Scientist: A phenylalanine stands out at this site, on a helix just past a short polar loop. The target is a bacterial four helix bundle protein and the binder is a nanobody.

The target sequence is: MDQVPNKKFDLGERTFEFSKRLIKFLKSLSKDPLLQTLILQAIRSGTSVGANYREADGSESKKDFIHKIMVCKKEAKETLYWLGLIQEQVEANNPELGWLIDECKQLVRIFGKISVS

The starting nanobody is: QWQLVESGGGLVQAGGSLRLSCTASGRPISKYAMGWYRQTAGNEREWVAYIKRDGKTEYADSVKGRFTISRDNAKNTVYLQMNSLKPEDTAVYYCAAGAKFIDDASDLDLIASWGQGTPVTVSS

Backbone model:
């Protein structure tokens, strides 16, 4: 019996799930001090994506909402940069890292669309 | 965090009608464009219709003249009246809320919240 198609998460849940998978993946990496520096940066920016989305969700005006969405986009772009550097330090074809990078790219695109609408 | 709950799906003969409902909890739908999407197995969700915060509506070409979207902000509910149903309308139907303050709910990337879906089967 084939599986039913999965529905997409709402954006609040989606950014929270991204943060959880990001933390789990980064915790699994080596304790090399230079890599740990990159990990700290990726965790800070990556978990900030969802945190700032929750701030945007609480906005009382479109202007304030869009400003906070631009912060979400900025944090997602920064996270993508750190994940790219981390990718150079880990085995090629890591599937979880591939998912994280792809999801982060999608979040950048989504927040970009919202911010210009 | 709010939730969108669809109801009214089921099995119907071709040419028949169904009315889908989507009731929101936790937030007023008045701040959101609301829409309906549908999905068949292995495919991306397809936009069906949306209704802006001011009540203006937009429809996909495949459903124009047959489907009507409406909103009742007092009941926090959005409806999709589906008439003259065809077997091609068979899908899981999803209620969707656009990003806050954004009136275009026809783009998957602008959807901030989804319901769990209600299946509709149109038999020939």
């Amino acid at each position: 019996m084939d599986q039913v198609p999965n529905k997409k998460f709402d954006l609040g849940e989606r950014t929270f799930e991204f943060s959880k998978r990001l933390i789990k993946f980064l915790k699994s990496l080596s304790k090399d001090p230079l890599l740990q520096t990159l990990i700290l940066q990726a965790i800070r920016s990556g978990t900030s994506v969802g945190a700032n989305y929750r701030e945007a969700d609480g906005s009382e005006s479109k202007k304030d909402f869009i400003h906070k969405i631009m912060v979400c986009k900025k944090e997602a772009k920064e996270t993508l940069y750190w994940l790219g550097l981390i990718q150079e330090q880990v085995e090629a074809n890591n599937p979880e890292l591939g998912w994280l990078i792809d999801e982060c790219k999608q979040l950048v695109r989504i927040f970009g669309k919202i911010s210009v609408s | 965090q709010w939730q969108l709950v669809e109801s009214g799906g089921g099995l119907v003969q071709a040419g028949g009608s169904l009315r889908l409902s989507c009731t929101a909890s936790g937030r007023p739908i008045s701040k959101y464009a609301m829409g309906w999407y549908r999905q068949t197995a292995g495919n991306e969700r397809e936009w069906v219709a949306y209704i802006k915060r001011d009540g203006k509506t937009e429809y996909a070409d495949s459903v124009k003249g047959r489907f009507t979207i409406s909103r009742d902000n007092a009941k926090n509910t959005v409806y999709l009246q589906m008439n003259s149903l065809k077997p091609e309308d068979t899908a899981v139907y999803y209620c969707a809320a656009g990003a806050k303050f954004i009136d275009d709910a026809s783009d998957l990337d602008l959807i901030a919240s989804w319901g769990q879906g209600t299946p509709v089967t149109v038999s020939s």

How do they meet?

Colleague: Everything said here about structures and binding comes from computed predictions, not measurements. That phenylalanine is target F65, numbering each chain sequentially, with no antibody scheme. The binder's CDR3 loop rests A99, K100 and F101 against it. Further along, binder D107 and D109 form salt bridges with target K113, and binder L110 lies against target K113 and I114. In CDR1, R27 pairs with target D57. Each variant is made from and compared with the best design so far, the incumbent.

Scientist: What does D107→T do in CDR3?

Colleague: Predicted affinity is lower. Threonine still touches target K113 but has no charge for the salt bridge. The pose shifts, and although binder I102 and I111 gain contacts, D109 loses its bridge to target R109. The start remains the incumbent.

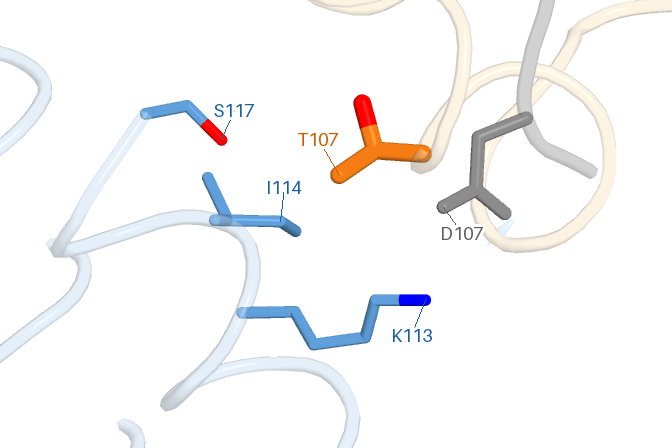
D107→T near target K113, I114 and S117, with the old side chain gray, the new one orange and target residues blue. In every panel, a dashed line is a polar contact in that particular model; some don't hold up in repeat predictions, and the text doesn't count them.

Scientist: And F101→N, in the same loop?

Colleague: That is expected to hurt badly. The binder's ring lies across target E60, S61, K62 and F65, and with asparagine the nanobody cannot be placed reliably. A small polar amide probably cannot replace that broad surface.

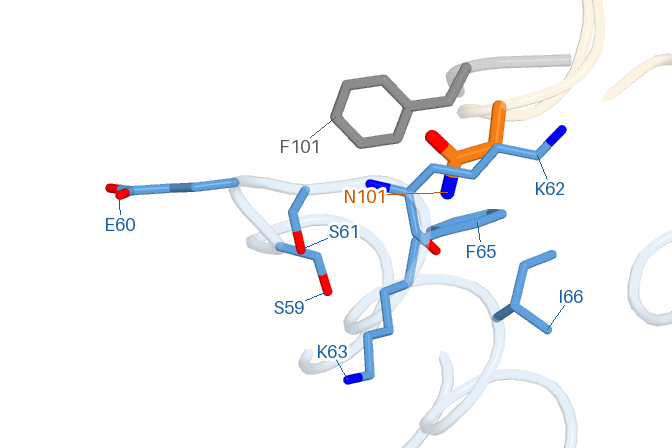
F101→N laid onto the incumbent's pose, near target E60, S61, K62 and F65.

Scientist: What about Y32→E in CDR1?

Colleague: Predicted binding is reduced. The tyrosine only grazes target D57, glutamate makes no lasting contact, and binder A99 comes away from target F65. Bringing a negative charge near an aspartate may be part of the cost.

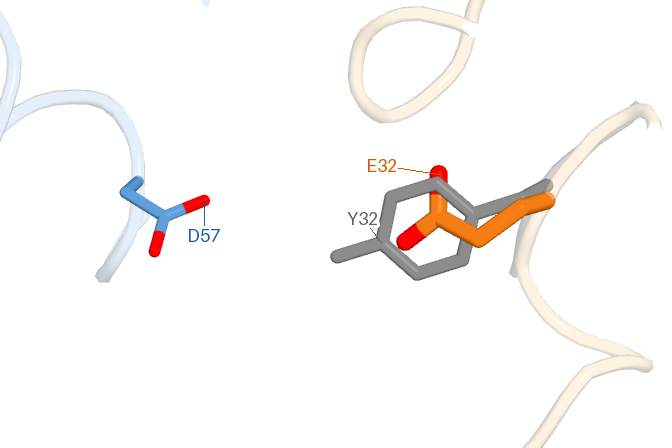
Y32→E beside target D57.

Scientist: Back in CDR3, how does D107→Y fare?

Colleague: It lowers predicted affinity. Tyrosine leans against target K113 where aspartate pairs with its charge. The pose moves and, among other losses, binder D109 again gives up its bridge to target R109. Extra bulk seems a poor substitute for the charge.

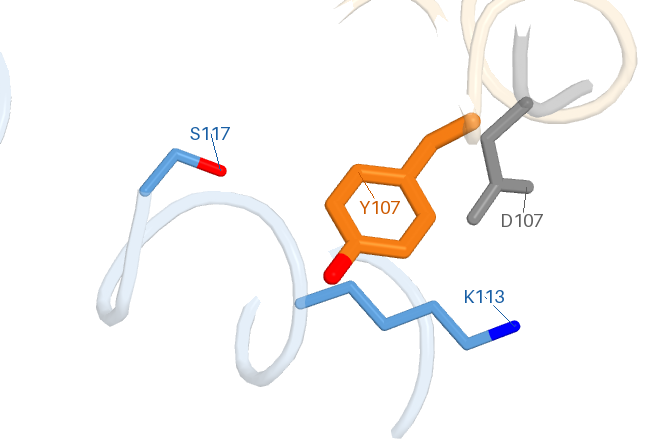
D107→Y near target K113 and S117.

Scientist: And A112→G, toward the end of CDR3?

Colleague: The swap is expected to hurt. The backbone hydrogen bond to target L11 survives, as it needs no side chain, but binder A99 loses target F65. Glycine may loosen the loop, though the contacts don't establish that.

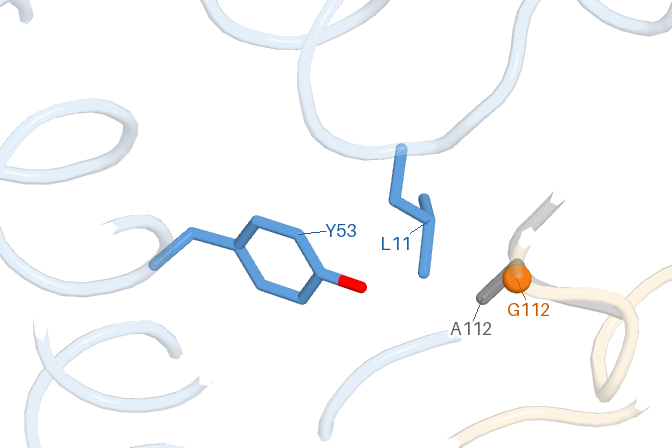
A112→G near target L11 and Y53.

Scientist: What happens with D107→R?

Colleague: Predicted binding is sharply reduced, and no dependable pose emerges. A positive side chain replaces the acid paired with target K113, so repulsion plausibly explains why this costs more than either neutral replacement.

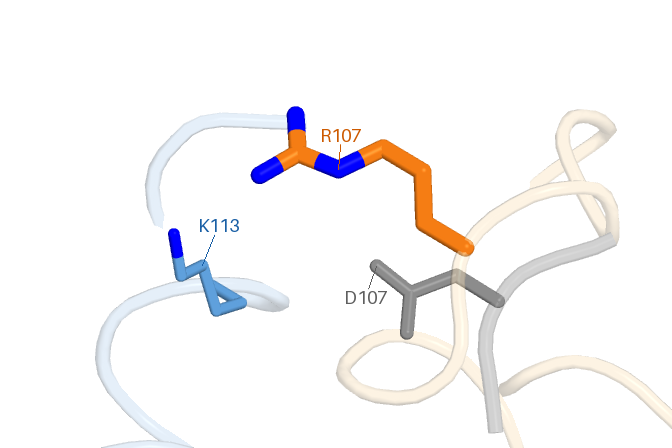
D107→R beside target K113.

Scientist: How about A112→K?

Colleague: Predicted affinity is lower, so the start still stands. Lysine keeps the backbone bond to target L11 and even adds salt bridges to target D10 and D57. Yet binder A99 loses target F65, as with glycine, so perhaps both swaps disturb how the loop sits. New salt bridges don't guarantee a better design.

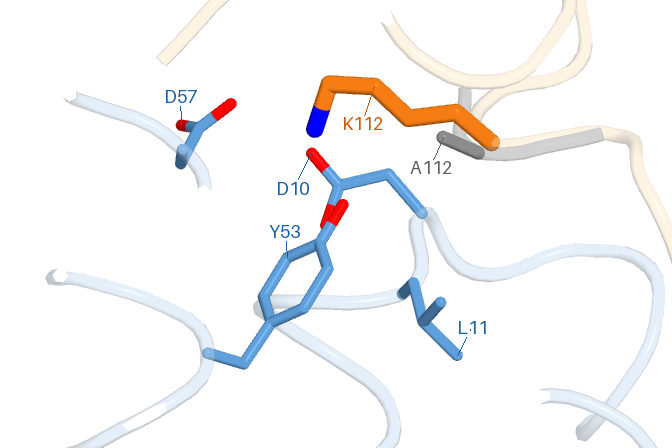
A112→K among target D10, L11, Y53 and D57.

Scientist: What does K100→I do in CDR3?

Colleague: Predicted affinity is higher, and this variant becomes the incumbent. Isoleucine stays against target F65 but gives up lysine's hydrogen bonds to the backbone of target D57 and S59. The pose shifts: binder R27 bonds to the target's D57 backbone, binder I102 reaches F65, and binder D109 bridges to target R14. Some packing is lost, including binder F101 against F65. The gain may come from the rearrangement more than from isoleucine itself.

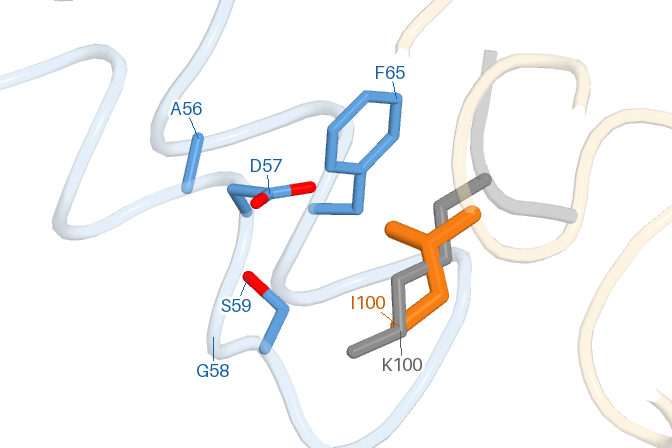
K100→I near target D57, G58, S59 and F65.

Scientist: And I111→V, also in CDR3?

Colleague: Predicted binding is essentially unchanged, so the swap is not kept. In the incumbent, binder I111 makes the backbone bond to target L11. Valine has no steady contact, but binder A112 takes over that bond, while binder D109 trades target R14 for K113. The gains and losses appear to cancel.

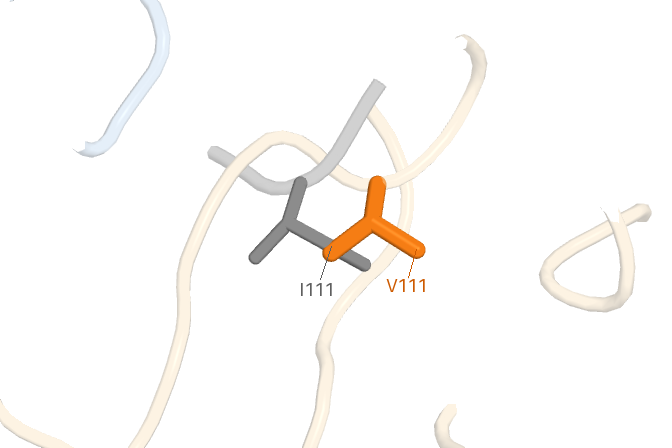
I111→V, with no target residue close enough to be drawn.

Scientist: What comes of F101→L?

Colleague: A large drop in predicted affinity. Phenylalanine covers target E60, S61 and K62, whereas the leucine variant finds no convincing placement. Being hydrophobic is apparently not enough, and the ring's size and flatness probably matter.

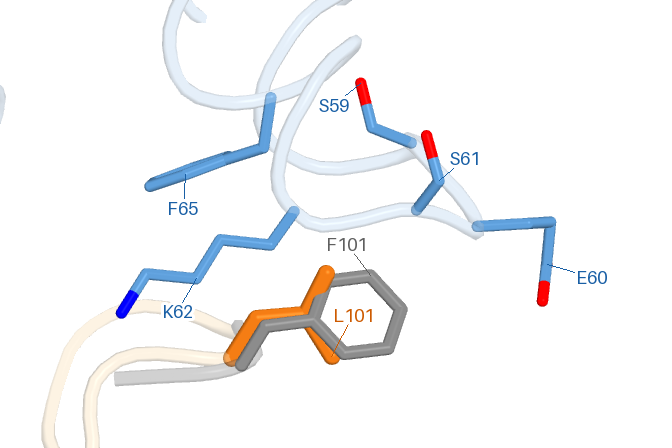
F101→L near target E60, S61, K62 and F65.

Scientist: Suppose K52→T in CDR2 comes with I111→V and S113→R in CDR3?

Colleague: Together they are expected to help, and all three pass into the incumbent. Binder S113 only brushes target D10, whereas arginine forms a salt bridge with it. Binder V111 keeps the backbone bond to target L11, and position 52 has no stable contact before or after. The new charge pair is a plausible reason, but no variant isolates it.

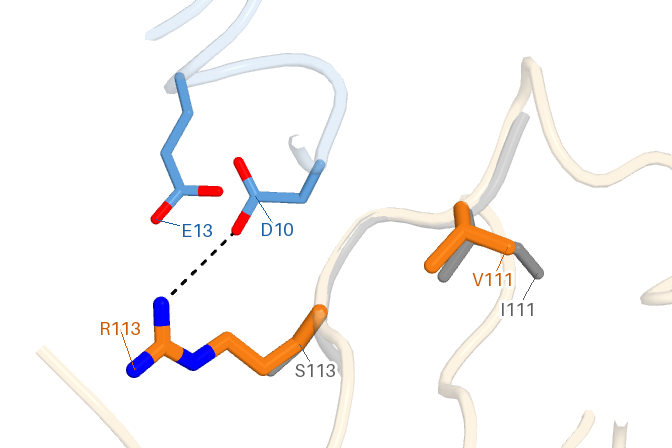
I111→V and S113→R near target D10 and E13.

Scientist: What about I29→V in CDR1, with I100→R and L110→F in CDR3?

Colleague: Predicted binding is greatly reduced. Binder position 29 has no regular contact either way. Arginine stays against target F65 and adds backbone bonds to target D57 and S59, while binder F110 keeps target K113 and I114 but loses target I110. Binder A99 leaves F65, and binder F101 exchanges target E60 for F65. These modest changes don't explain so large a fall, and no single swap can be blamed.

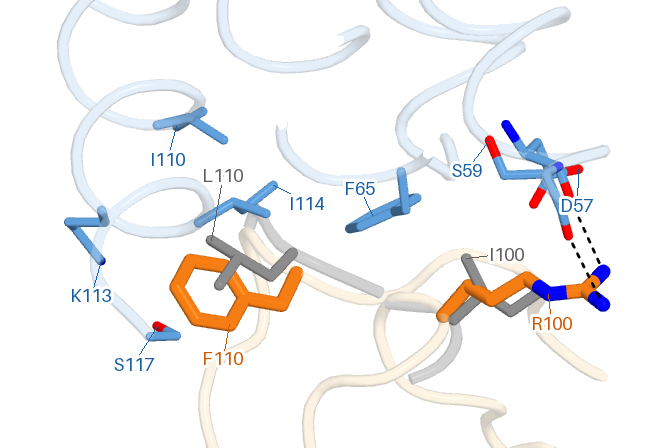
L110→F and I100→R near target D57, S59, F65, I110, K113 and I114.

Scientist: And F101→G, L108→P and A112→G, all in CDR3?

Colleague: Predicted affinity is far lower, with no trustworthy pose. Glycine removes the ring that covers target E60 through K62. Binder L108 only skims target K8, and binder A112 lightly meets target D10, Y53 and D57, but proline and glycine could reshape the loop. Losing the ring fits the earlier results, though the effects can't be separated.

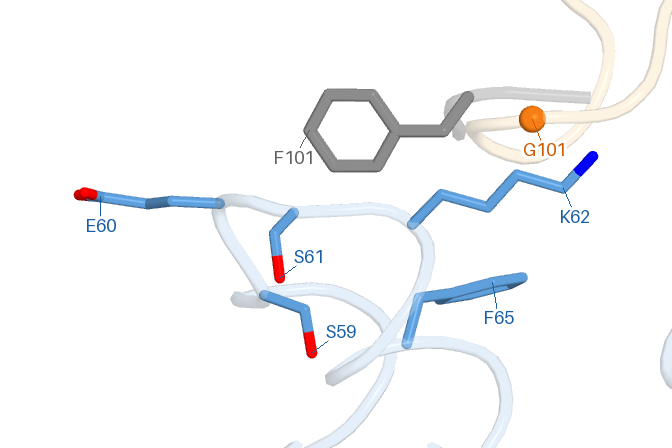
F101→G near target E60, S61, K62 and F65.

Scientist: How does I102→V do, next door in CDR3?

Colleague: It is expected to hurt. Isoleucine spans target F65 and S117, while valine, one carbon smaller, reaches only S117. The lost hydrophobic contact is the likely cost in this incumbent.

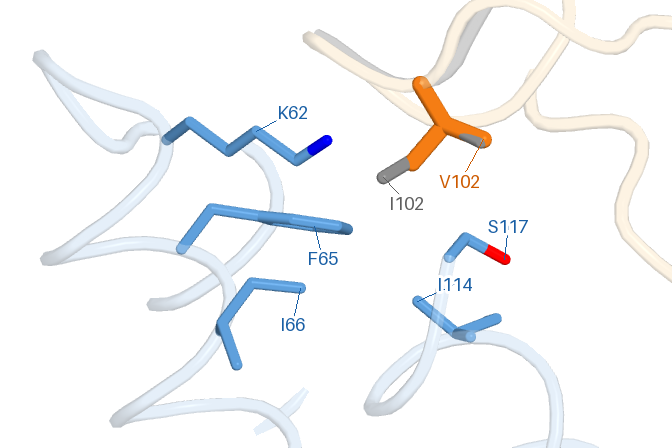
I102→V near target F65, I114 and S117.

Scientist: What about F101→D?

Colleague: Predicted binding is severely reduced, and the nanobody's position becomes uncertain. Aspartate lacks the ring that lies along target E60, S61 and K62, and its charge may also be unwelcome near E60.

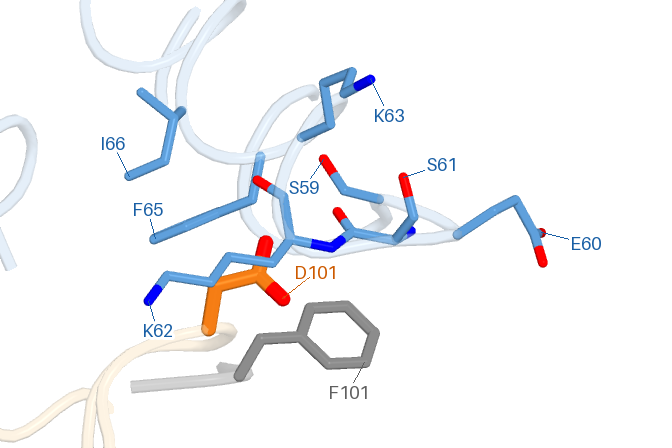
F101→D laid onto the incumbent's pose, near target E60, S61, K62 and F65.

Scientist: Then R27→Y in CDR1, with F101→L and D109→E in CDR3?

Colleague: That combination has much lower predicted affinity, and no pose is well supported. It removes the charge that pairs with target D57 and lengthens the acid that bridges target R14 and R109. Since F101→L alone does similar damage in an earlier incumbent, this says little about the other two swaps.

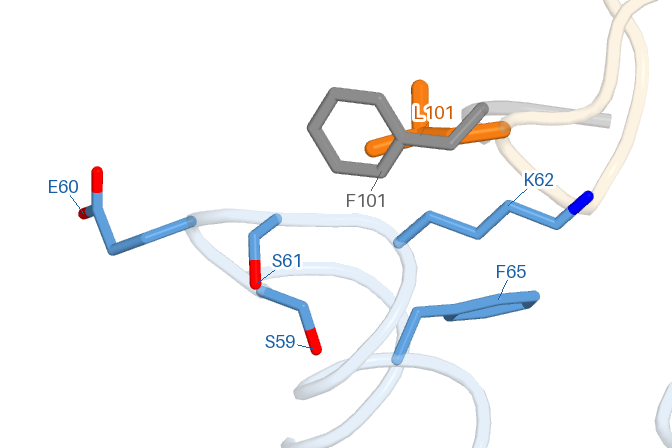
F101→L overlaid on the incumbent's pose, beside target S59 through K62 and F65.

Scientist: What do D107→N, V111→D and A112→F do together in CDR3?

Colleague: They are expected to hurt a great deal, so the incumbent stays. Asparagine removes the charge facing target K113, aspartate puts one near hydrophobic target L11, and phenylalanine adds bulk near target D10 and Y53. Any of these could contribute, but the variant has no reliable pose to inspect.

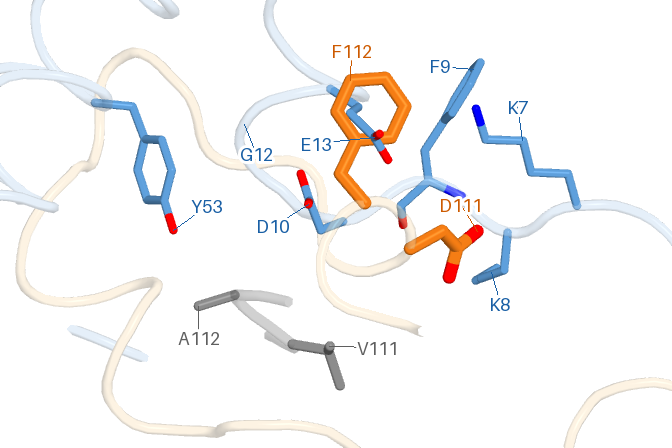
V111→D and A112→F laid onto the incumbent's pose, near target F9, D10, E13 and Y53.

Scientist: And I100→K?

Colleague: Predicted binding is improved, and the swap is kept. Lysine regains its hydrogen bonds to the backbone of target D57 and S59 while lying against F65. Binder F101 also regains F65 and binder A99 regains target I114, although A99 and I102 both leave F65. This reverses an earlier favorable swap, so the preference here seems to depend on the three swaps adopted in between. The contacts don't show how.

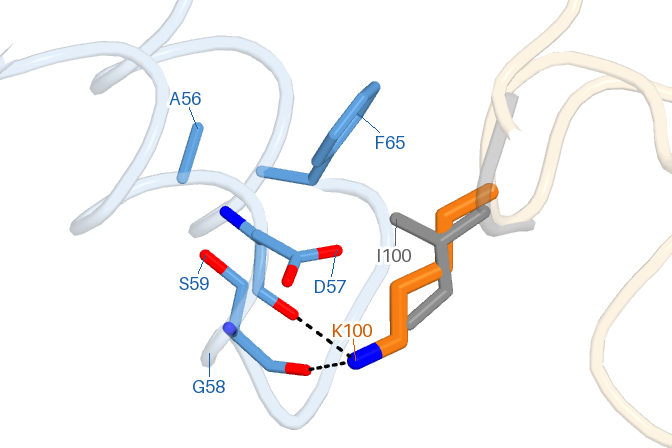
I100→K near target D57, G58, S59 and F65.

Scientist: Which design is best overall?

Colleague: That variant, which differs from the start by K52→T, I111→V and S113→R. Its predicted affinity is far higher than the start's, and its interface is modelled with confidence.

Its sequence is: QWQLVESGGGLVQAGGSLRLSCTASGRPISKYAMGWYRQTAGNEREWVAYITRDGKTEYADSVKGRFTISRDNAKNTVYLQMNSLKPEDTAVYYCAAGAKFIDDASDLDLVARWGQGTPVTVSS

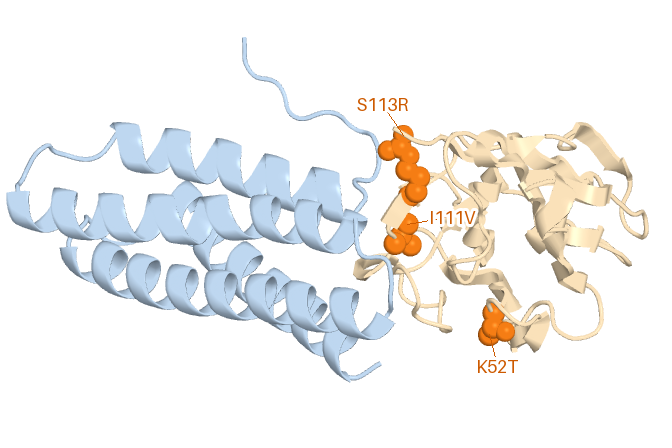
The whole final complex, with the target pale blue, the binder pale orange and the side chains that differ from the start as orange spheres.

Scientist: So what does this target want from a binder?

Colleague: The predictions favor an interface carried by CDR3, with binder F101 spread over target S59 through K62 and F65. Beside it, position 100 needs to lie against F65, and in the final setting lysine does that while also bonding to the target backbone. Binder I102 is preferred to valine, and binder A99 and L110 offer nonpolar surface to target I114.

Around that core they favor matched charges. Binder D107 faces target K113, binder D109 faces target R14 and R109, and binder R27 and R113 meet target D57 and D10 respectively. Of these, only D107 is tested by single swaps. Binder position 111, which bonds through its backbone to target L11, accepts isoleucine or valine, and alanine is preferred at 112.

They argue against replacing the binder's ring at 101, neutralizing or reversing the charge at 107, putting glutamate at 32, or using glycine or lysine at 112, even where the swap adds contacts.